# An antibody Fv against a DUF2635 domain-containing protein

The target is a DUF2635 domain-containing protein from Burkholderiales: MKIKPAPGLKVRDPVTKQFIGDEHEADERDLYWHCRLRDGDVVPADSQEEPVDPVTSRNSGAKA

The starting Fv, numbered sequentially along each chain (H: heavy, L: light; target residues take no prefix): VH: EVQLQQSGVELVRAGSSVKMSCKASGYTFTRSLINWVKQRPGQGLEWIGYNFFYFDYEAYNEKFKGKTTLTVDKSSSTAYMQLRSLTSEDSAVYFCARLDMSPGHPEVEYWGQGTTLTVSS VL: DIQMTQIPSSLSASLGDRVSISCRASQDLLDMANWYQQKPDGTIKLLIYFASRLQSGVPSRFSGSGSGTDYSLTISNLEQEDIATYFCQQHFFTYATFGGGTKLEIK

This is the structural model for those sequences.
Amino acid sequence: MKIKPAPGLKVRDPVTKQFIGDEHEADERDLYWHCRLRDGDVVPADSQEEPVDPVTSRNSGAKA
Amino acid sequence: EVQLQQSGVELVRAGSSVKMSCKASGYTFTRSLINWVKQRPGQGLEWIGYNFFYFDYEAYNEKFKGKTTLTVDKSSSTAYMQLRSLTSEDSAVYFCARLDMSPGHPEVEYWGQGTTLTVSS
Amino acid sequence: DIQMTQIPSSLSASLGDRVSISCRASQDLLDMANWYQQKPDGTIKLLIYFASRLQSGVPSRFSGSGSGTDYSLTISNLEQEDIATYFCQQHFFTYATFGGGTKLEIK
């Protein structure tokens, strides 16, 4: 599936170690990516919904 | 409150098989990951494997691939672990742990009370 | 596979103390590290997930920190109920590993 970071967050790819863009291909069966989806750190790339409340999220720029 | 119900005590002979269950009660979930963990007396925790309940996907610790089979029954919200060709090394407490893996939900993880397996020679 | 080295293996402290337990991984976990408490009766619960996120219902005197290969659990204002064994865990890939555990006693 295509994913992007939630608004205001930066997320790393565990393979490349680089921050992902707005159209990153990820396998939702991969535990890392599924946990990022569960926790609201990433959202589907075509999402207009706000699944992560920005005031409750930490900046993950140095993480993932 | 969510509870995981595991069988209490299993006493079996070496060479046989056993199948344990881990059943959810008091909670309806749509997406779960079920971990299984072994703890020998006086020892630490050893990960066996998991089922990704929603995807019918399992992953195993290599040490346990030939020893174990992990299955799920979605209609009864029950996960199963079968251990085969039992030896005294399989005598342990076996825990299941259930995570809600639903997108946009905070992590919630619950552990069963454990199943005590004793393998007699 | 990823190795988890947990230090110390045992720890004795007084009520009200602040203690820390460390866990080192053999590779970068991208914060996919958890901390668990096992009470003397054998019951287990999650305290911390994703290195520093507190599970619901866990007292705020528990905190997690660290990144990369180095992670810590800190317990402030120790209480009698904190007598337990504590485990770190990684589950970054499809393979999970626990640290060796830290047995905490209150003197």

Nothing here was measured in a lab; all structures and effects are computed predictions.

## The light-chain loops and CDR-H3

Against the starting sequence, the first candidate, L:Y49F with L:F50V and L:F93Y, is predicted to be a poorer binder. Originally, L:F50 in CDR-L2 rests against target R36, while framework L:Y49 and CDR-L3's L:F93 only graze target D39 and L31, respectively. The candidate cannot be placed reliably. Losing the ring beside R36 is a plausible cause, but the changes cannot be separated.

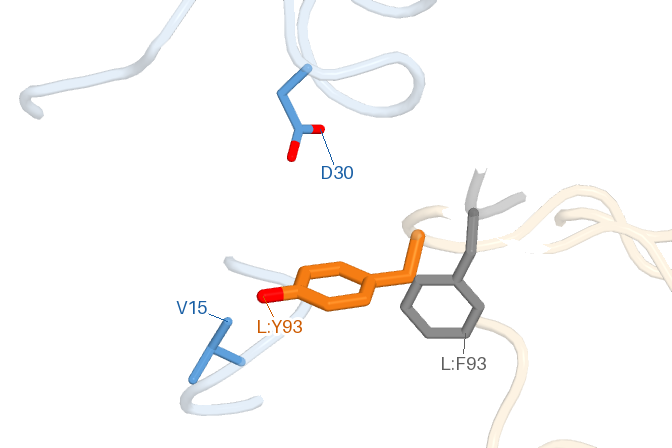
L:F93Y near target V15 and D30, with the old side chain gray, the new one orange and target residues blue. Each close-up shows one of several predicted models, with close polar atoms joined by dashes; the text follows the consensus of the predictions, so the two can differ.

The combination of H:L33M, H:S102T and L:F50L severely compromises predicted affinity. In the parent sequence, H:L33 in CDR-H1 brushes target L31 and H:S102 in CDR-H3 brushes target R38. No dependable pose emerges afterward. L:F50 again has the most contact to lose, and again shares suspicion with other changes.

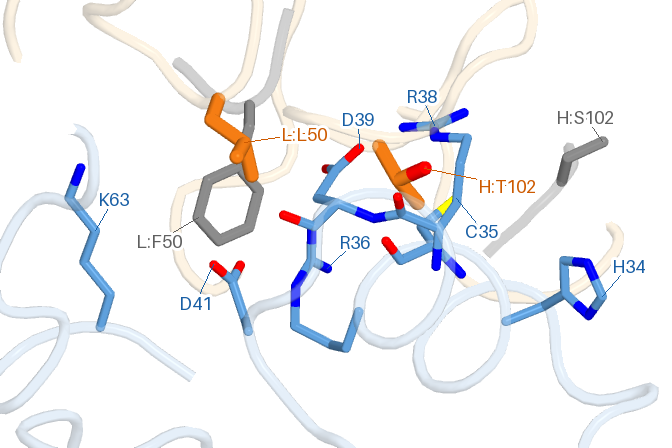
H:S102T and L:F50L, overlaid on the earlier pose, with target residues including R36, R38 and D39.

Model output for H:P106T: improved binding, so this becomes the parent sequence. Neither proline nor threonine at this CDR-H3 position holds a contact with the target. Nearby, H:V108 gains packing on target R38, while H:M101, H:G104 and H:H105 lose backbone hydrogen bonds to target H34, L37 and R38, respectively. Removing proline's backbone constraint may let the loop settle differently, though the contacts alone do not explain the gain.

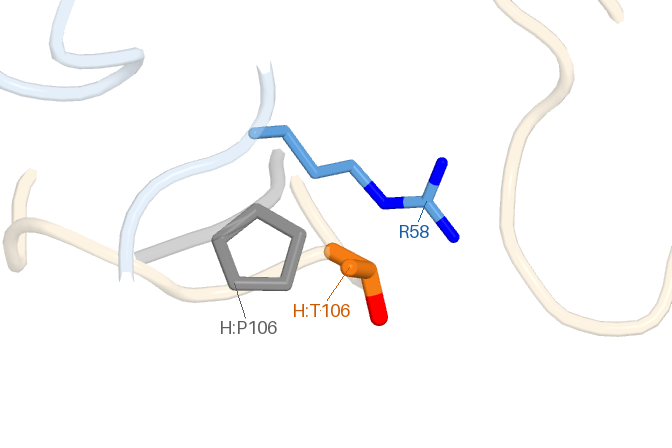
H:P106T and target R58, with the old binder overlaid on the new pose.

If L:L30V is engineered into this binder, the target is expected to find it a tighter partner, and the change is kept. Leucine in CDR-L1 lies against target R12, P14, K17 and Y32. Valine retains all but K17, against which L:D28 now packs. The shorter hydrophobic side chain may cover this patch while leaving its neighbor more room.

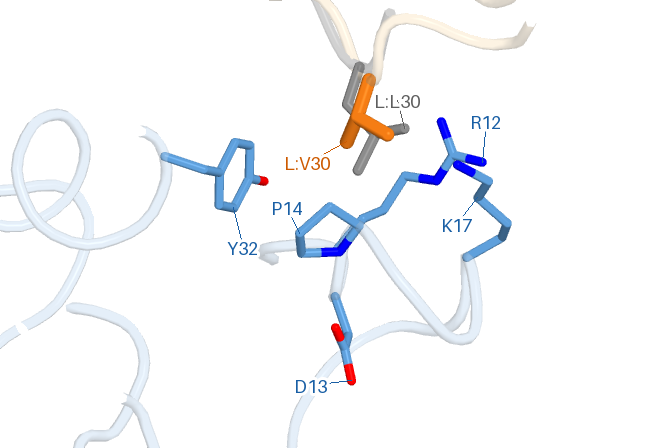
L:L30V among target R12, D13, P14, K17 and Y32.

L:T94V appears in the model to have essentially no effect on binding, and is not carried forward. Neither side chain at this CDR-L3 site steadily touches the target, which may be why trading a hydroxyl for a methyl matters little. Neighboring L:F93 picks up target V15 without evident benefit.

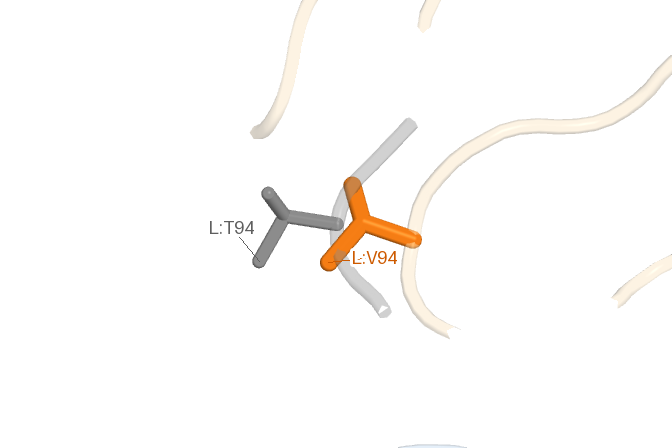
L:T94V, with no target residue close enough to draw.

## Around CDR-L1 and CDR-L2

Bearing L:D28P, the binder is predicted to bind far less strongly. The aspartate forms a salt bridge with target R12 and leans on target K17; with proline, the model finds no convincing pose. Proline both removes a charge suited to this basic patch and restricts the backbone, and either could be responsible.

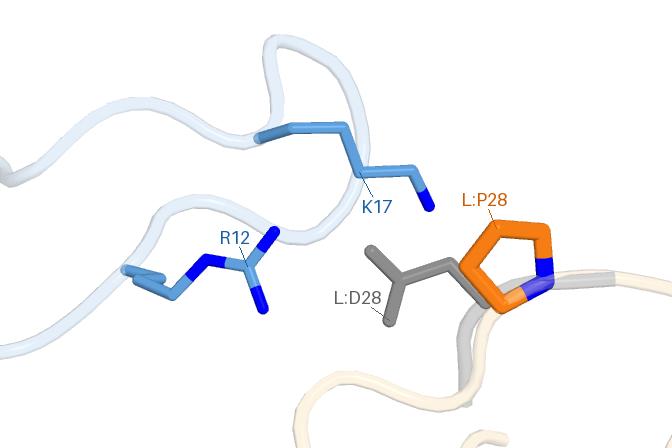
L:D28P, overlaid on the earlier pose, beside target R12 and K17.

Against the parent sequence, L:Y49D is predicted to make a much poorer binder. The tyrosine only skims target R38 and D39, yet the candidate has no reliable placement. Such light contact hardly explains the loss. A new carboxylate might repel D39, or the framework may need the ring to support nearby loops.

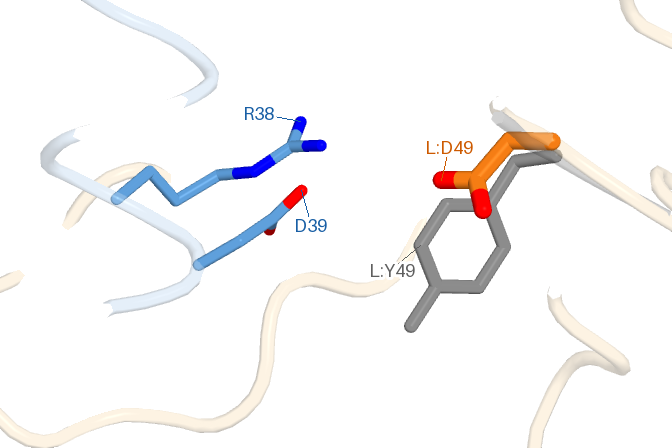
L:Y49D, overlaid on the earlier pose, beside target R38 and D39.

The L:V30E change sharply compromises modelled affinity. Valine nestles against target R12, P14 and Y32, whereas glutamate leaves the pose uncertain. Although a nearby arginine might seem to invite an acid, the proline and tyrosine rings probably make this a better home for a compact nonpolar group.

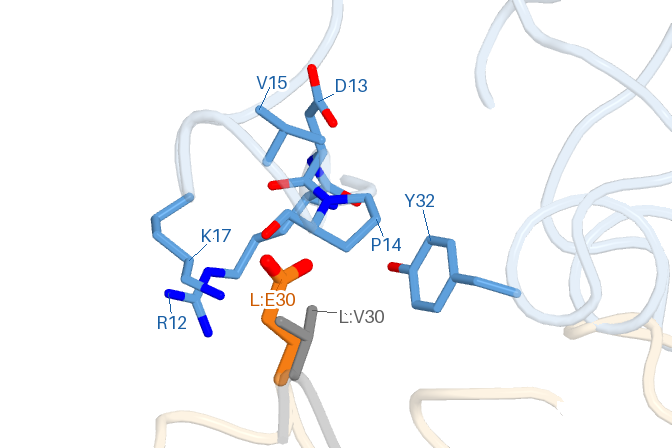
L:V30E, overlaid on the earlier pose, with target residues including R12, P14, K17 and Y32.

Model output for L:R53K: impaired binding, so the parent sequence stands. The CDR-L2 arginine forms salt bridges with target D39 and D41, despite lying near the positive target R36. Lysine keeps D39 and that unfavorable neighbor but loses D41, suggesting that arginine's broad guanidinium spans the acids better. New packing by H:Y54 on target H34, and by L:F93 on target P14 and V15, does not make up the difference.

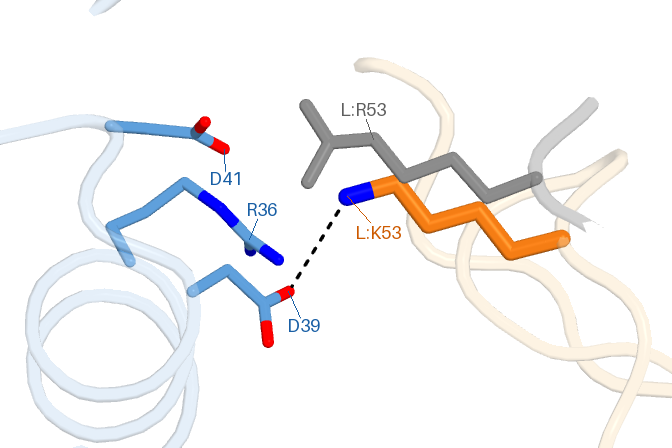
L:R53K with target R36, D39 and D41.

## CDR-H2 and the loops across the interface

If H:Y57I and L:F92L are introduced together, the target is expected to find the binder a tighter partner; both join the parent sequence. In CDR-H2, isoleucine still packs against target R29 but gives up tyrosine's hydrogen bond to its backbone. In CDR-L3, leucine preserves contact with target P14.

Elsewhere, H:M101 and H:H105 recover their backbone hydrogen bonds to target H34 and R38, H:E107 replaces H:V108 in packing on R38, and L:V30 lets go of P14. Smaller side chains may help the whole Fv seat itself, but neither change can claim the credit alone.

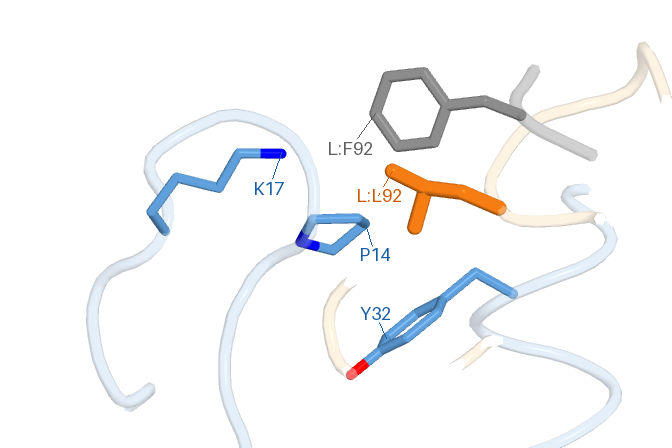
L:F92L with target P14, K17 and Y32.

H:H105Y with L:V30D appears in the model to impair binding greatly. The aspartate forms salt bridges with target R12 and K17 and touches P14, but loses valine's packing on R12 and Y32. The binder shifts, and target R38 loses its backbone bonds with H:G104 and position H:105, along with H:E107's packing and salt bridge. Attractive local charge pairs can evidently accompany a worse overall fit. The earlier glutamate result casts suspicion on the acid, though the tyrosine may contribute.

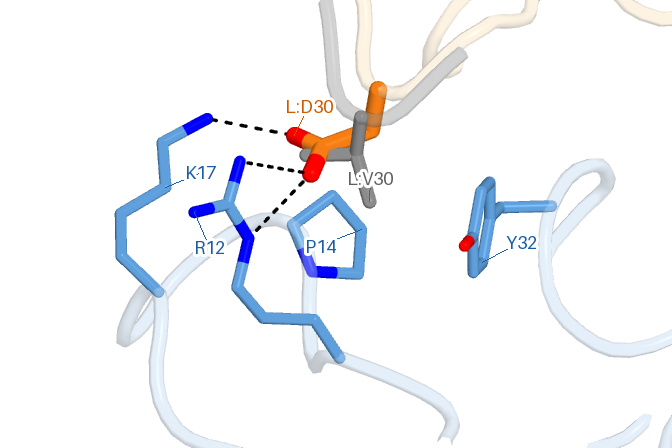
L:V30D with target R12, P14, K17 and Y32.

Bearing H:F52W, H:H105R and L:F93K, the binder is predicted to bind more strongly, and all three are carried forward. Where H:F52 meets only target H34, tryptophan spreads across target R29, D30, L31 and H34. H:R105 loses histidine's backbone bond to target R38 and has no steady contact, while L:K93 leaves target P14 and just grazes L31.

Around them, H:V108, L:V30 and L:H91 gain packing on target R38, P14 and L31, respectively. H:M101 loses its hydrogen bond, and H:E107 its hold on R38. The broad indole is an appealing explanation for the gain, but no candidate tests it alone.

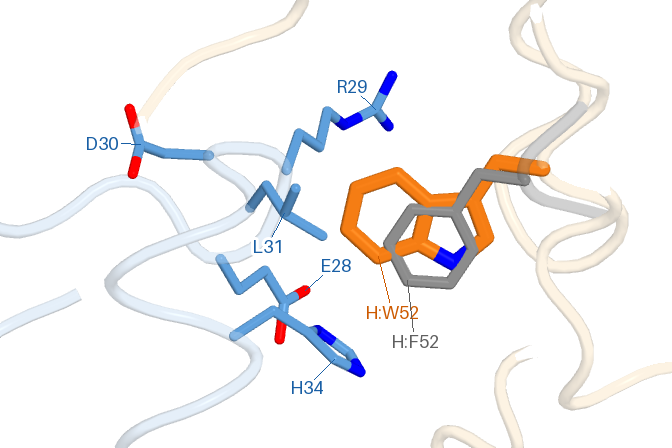
H:F52W with target E28, R29, D30, L31 and H34.

Against this new parent sequence, H:F55L is predicted to leave binding about unchanged, and phenylalanine stays. The ring touches target E28, R29 and H34, whereas leucine reaches only R29. The other contacts seem dispensable, perhaps because H:W52 also covers H34.

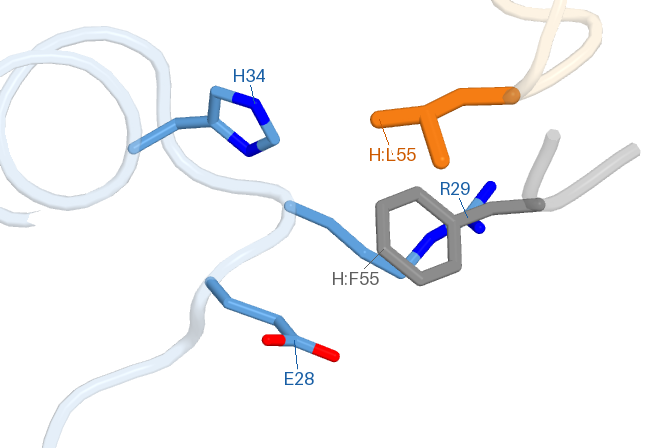
H:F55L with target E28, R29 and H34.

## CDR-L3 and CDR-L2

The L:A96G change compromises predicted affinity. Neither residue at this CDR-L3 position makes lasting contact with the target, so the contacts offer no explanation. Glycine's extra flexibility might loosen the loop.

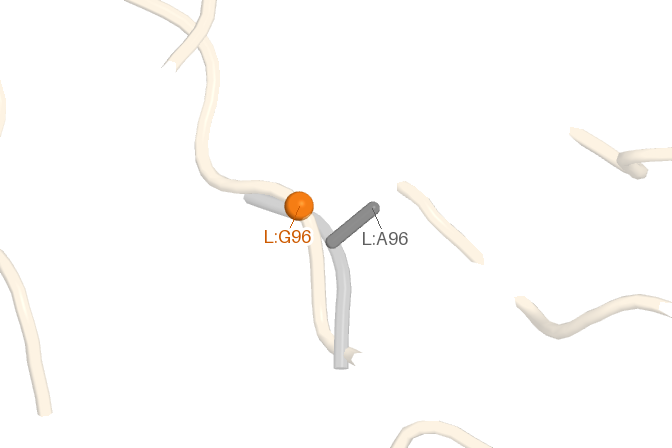
L:A96G, with no target residue near enough to show.

Model output for L:R53K, now in the current parent sequence: greatly impaired binding. Arginine's bridges to target D39 and D41 disappear, and lysine finds no steady partner. The pose moves, and L:L92 comes away from target Y32. The same conservative change costs more here than before, suggesting that its effect depends on the surrounding sequence.

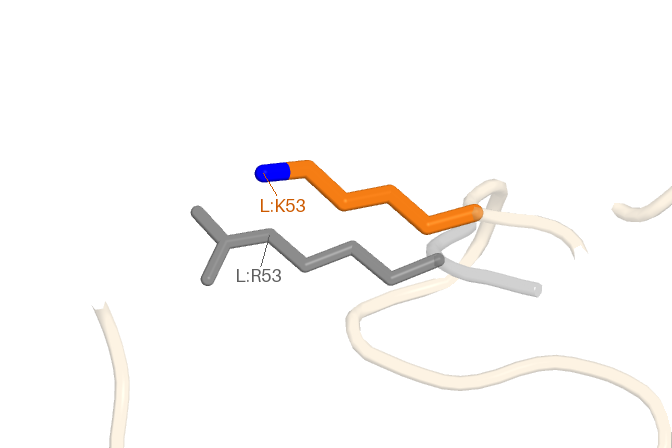
L:R53K, with the old binder overlaid on the new pose and no target residue close enough to draw.

If L:R53M is introduced instead, the target is expected to find a far looser partner. Methionine is long but uncharged, so it cannot form salt bridges with target D39 and D41, and no trustworthy pose results. Any relief of repulsion from target R36 seems insufficient. Together with lysine, this suggests that both arginine's charge and its shape matter.

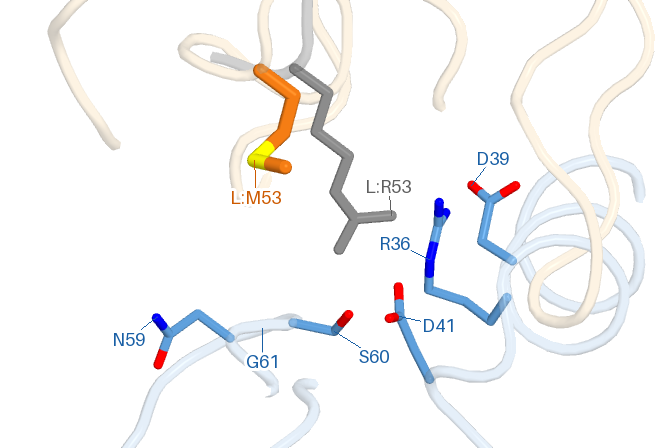
L:R53M, overlaid on the earlier pose, with target residues including R36, D39 and D41.

L:F50G with L:H91R appears to impair modelled binding severely. The parent's rings rest on target R36 and L31, respectively, and neither replacement keeps a steady contact. In the shifted pose, L:M32 meets R36 and L:L92 takes over target P14 from L:V30. Stripping away one ring and putting a long cation beside a leucine could each be costly.

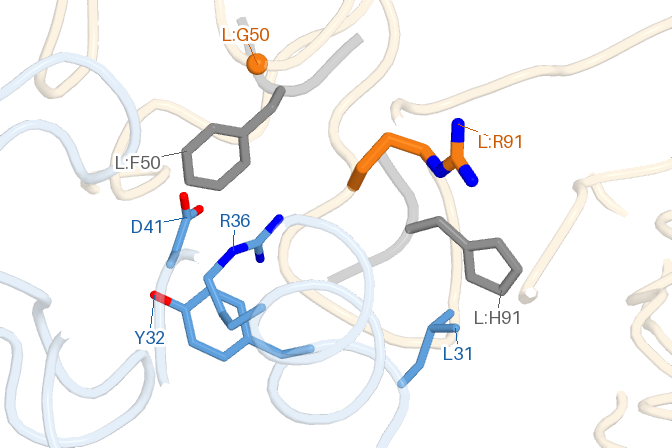
L:F50G and L:H91R with target L31, Y32, R36 and D41.

Bearing L:H91S alone, the binder is predicted to bind much less strongly. Serine scarcely reaches target L31, and the binder moves: H:I57 leaves target R29, L:V30 leaves P14, and L:D28 loses a backbone hydrogen bond to K17. Losses across both chains suggest that histidine's bulk helps set the Fv's position.

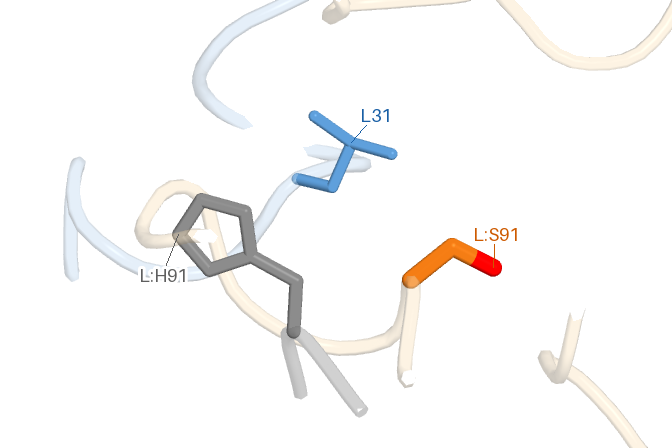
L:H91S and target L31, with the old binder overlaid on the new pose.

## The whole interface

The best design carries H:F52W, H:Y57I, H:H105R, H:P106T, L:L30V, L:F92L and L:F93K. It is predicted to bind far better than the starting Fv, with a confidently modelled interface.

Its sequence: VH: EVQLQQSGVELVRAGSSVKMSCKASGYTFTRSLINWVKQRPGQGLEWIGYNWFYFDIEAYNEKFKGKTTLTVDKSSSTAYMQLRSLTSEDSAVYFCARLDMSPGRTEVEYWGQGTTLTVSS VL: DIQMTQIPSSLSASLGDRVSISCRASQDLVDMANWYQQKPDGTIKLLIYFASRLQSGVPSRFSGSGSGTDYSLTISNLEQEDIATYFCQQHLKTYATFGGGTKLEIK

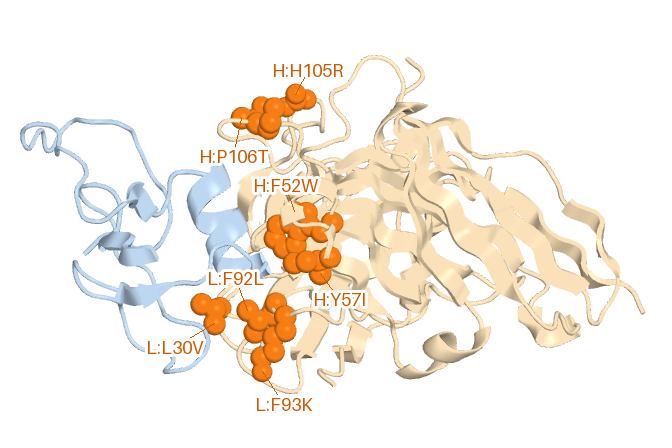
The final complex, with the target pale blue, the binder pale orange and side chains that differ from the start as orange spheres.

On the light chain, the predictions favor precisely placed charges: aspartate at L:28 beside target R12 and K17, and arginine at L:53 for target D39 and D41. They also favor a compact hydrophobic residue at L:30 against target R12, P14 and Y32, and histidine at L:91 against target L31. Phenylalanine at L:50, on target R36, looks worth keeping, although it is never changed alone.

On the heavy chain, the favored design covers target R29 through H34 with tryptophan at H:52 and isoleucine at H:57, each adopted alongside other changes, while H:55 tolerates leucine. CDR-H3 holds target R38 through backbone hydrogen bonds involving H:D100 and H:G104 and packing by H:V108, with threonine preferred over proline at H:106.

The predictions disfavor acids at L:30, aspartate at L:49, proline at L:28, lysine or methionine at L:53, serine at L:91 and glycine at L:96, even though L:49 and L:96 make little or no contact with the target.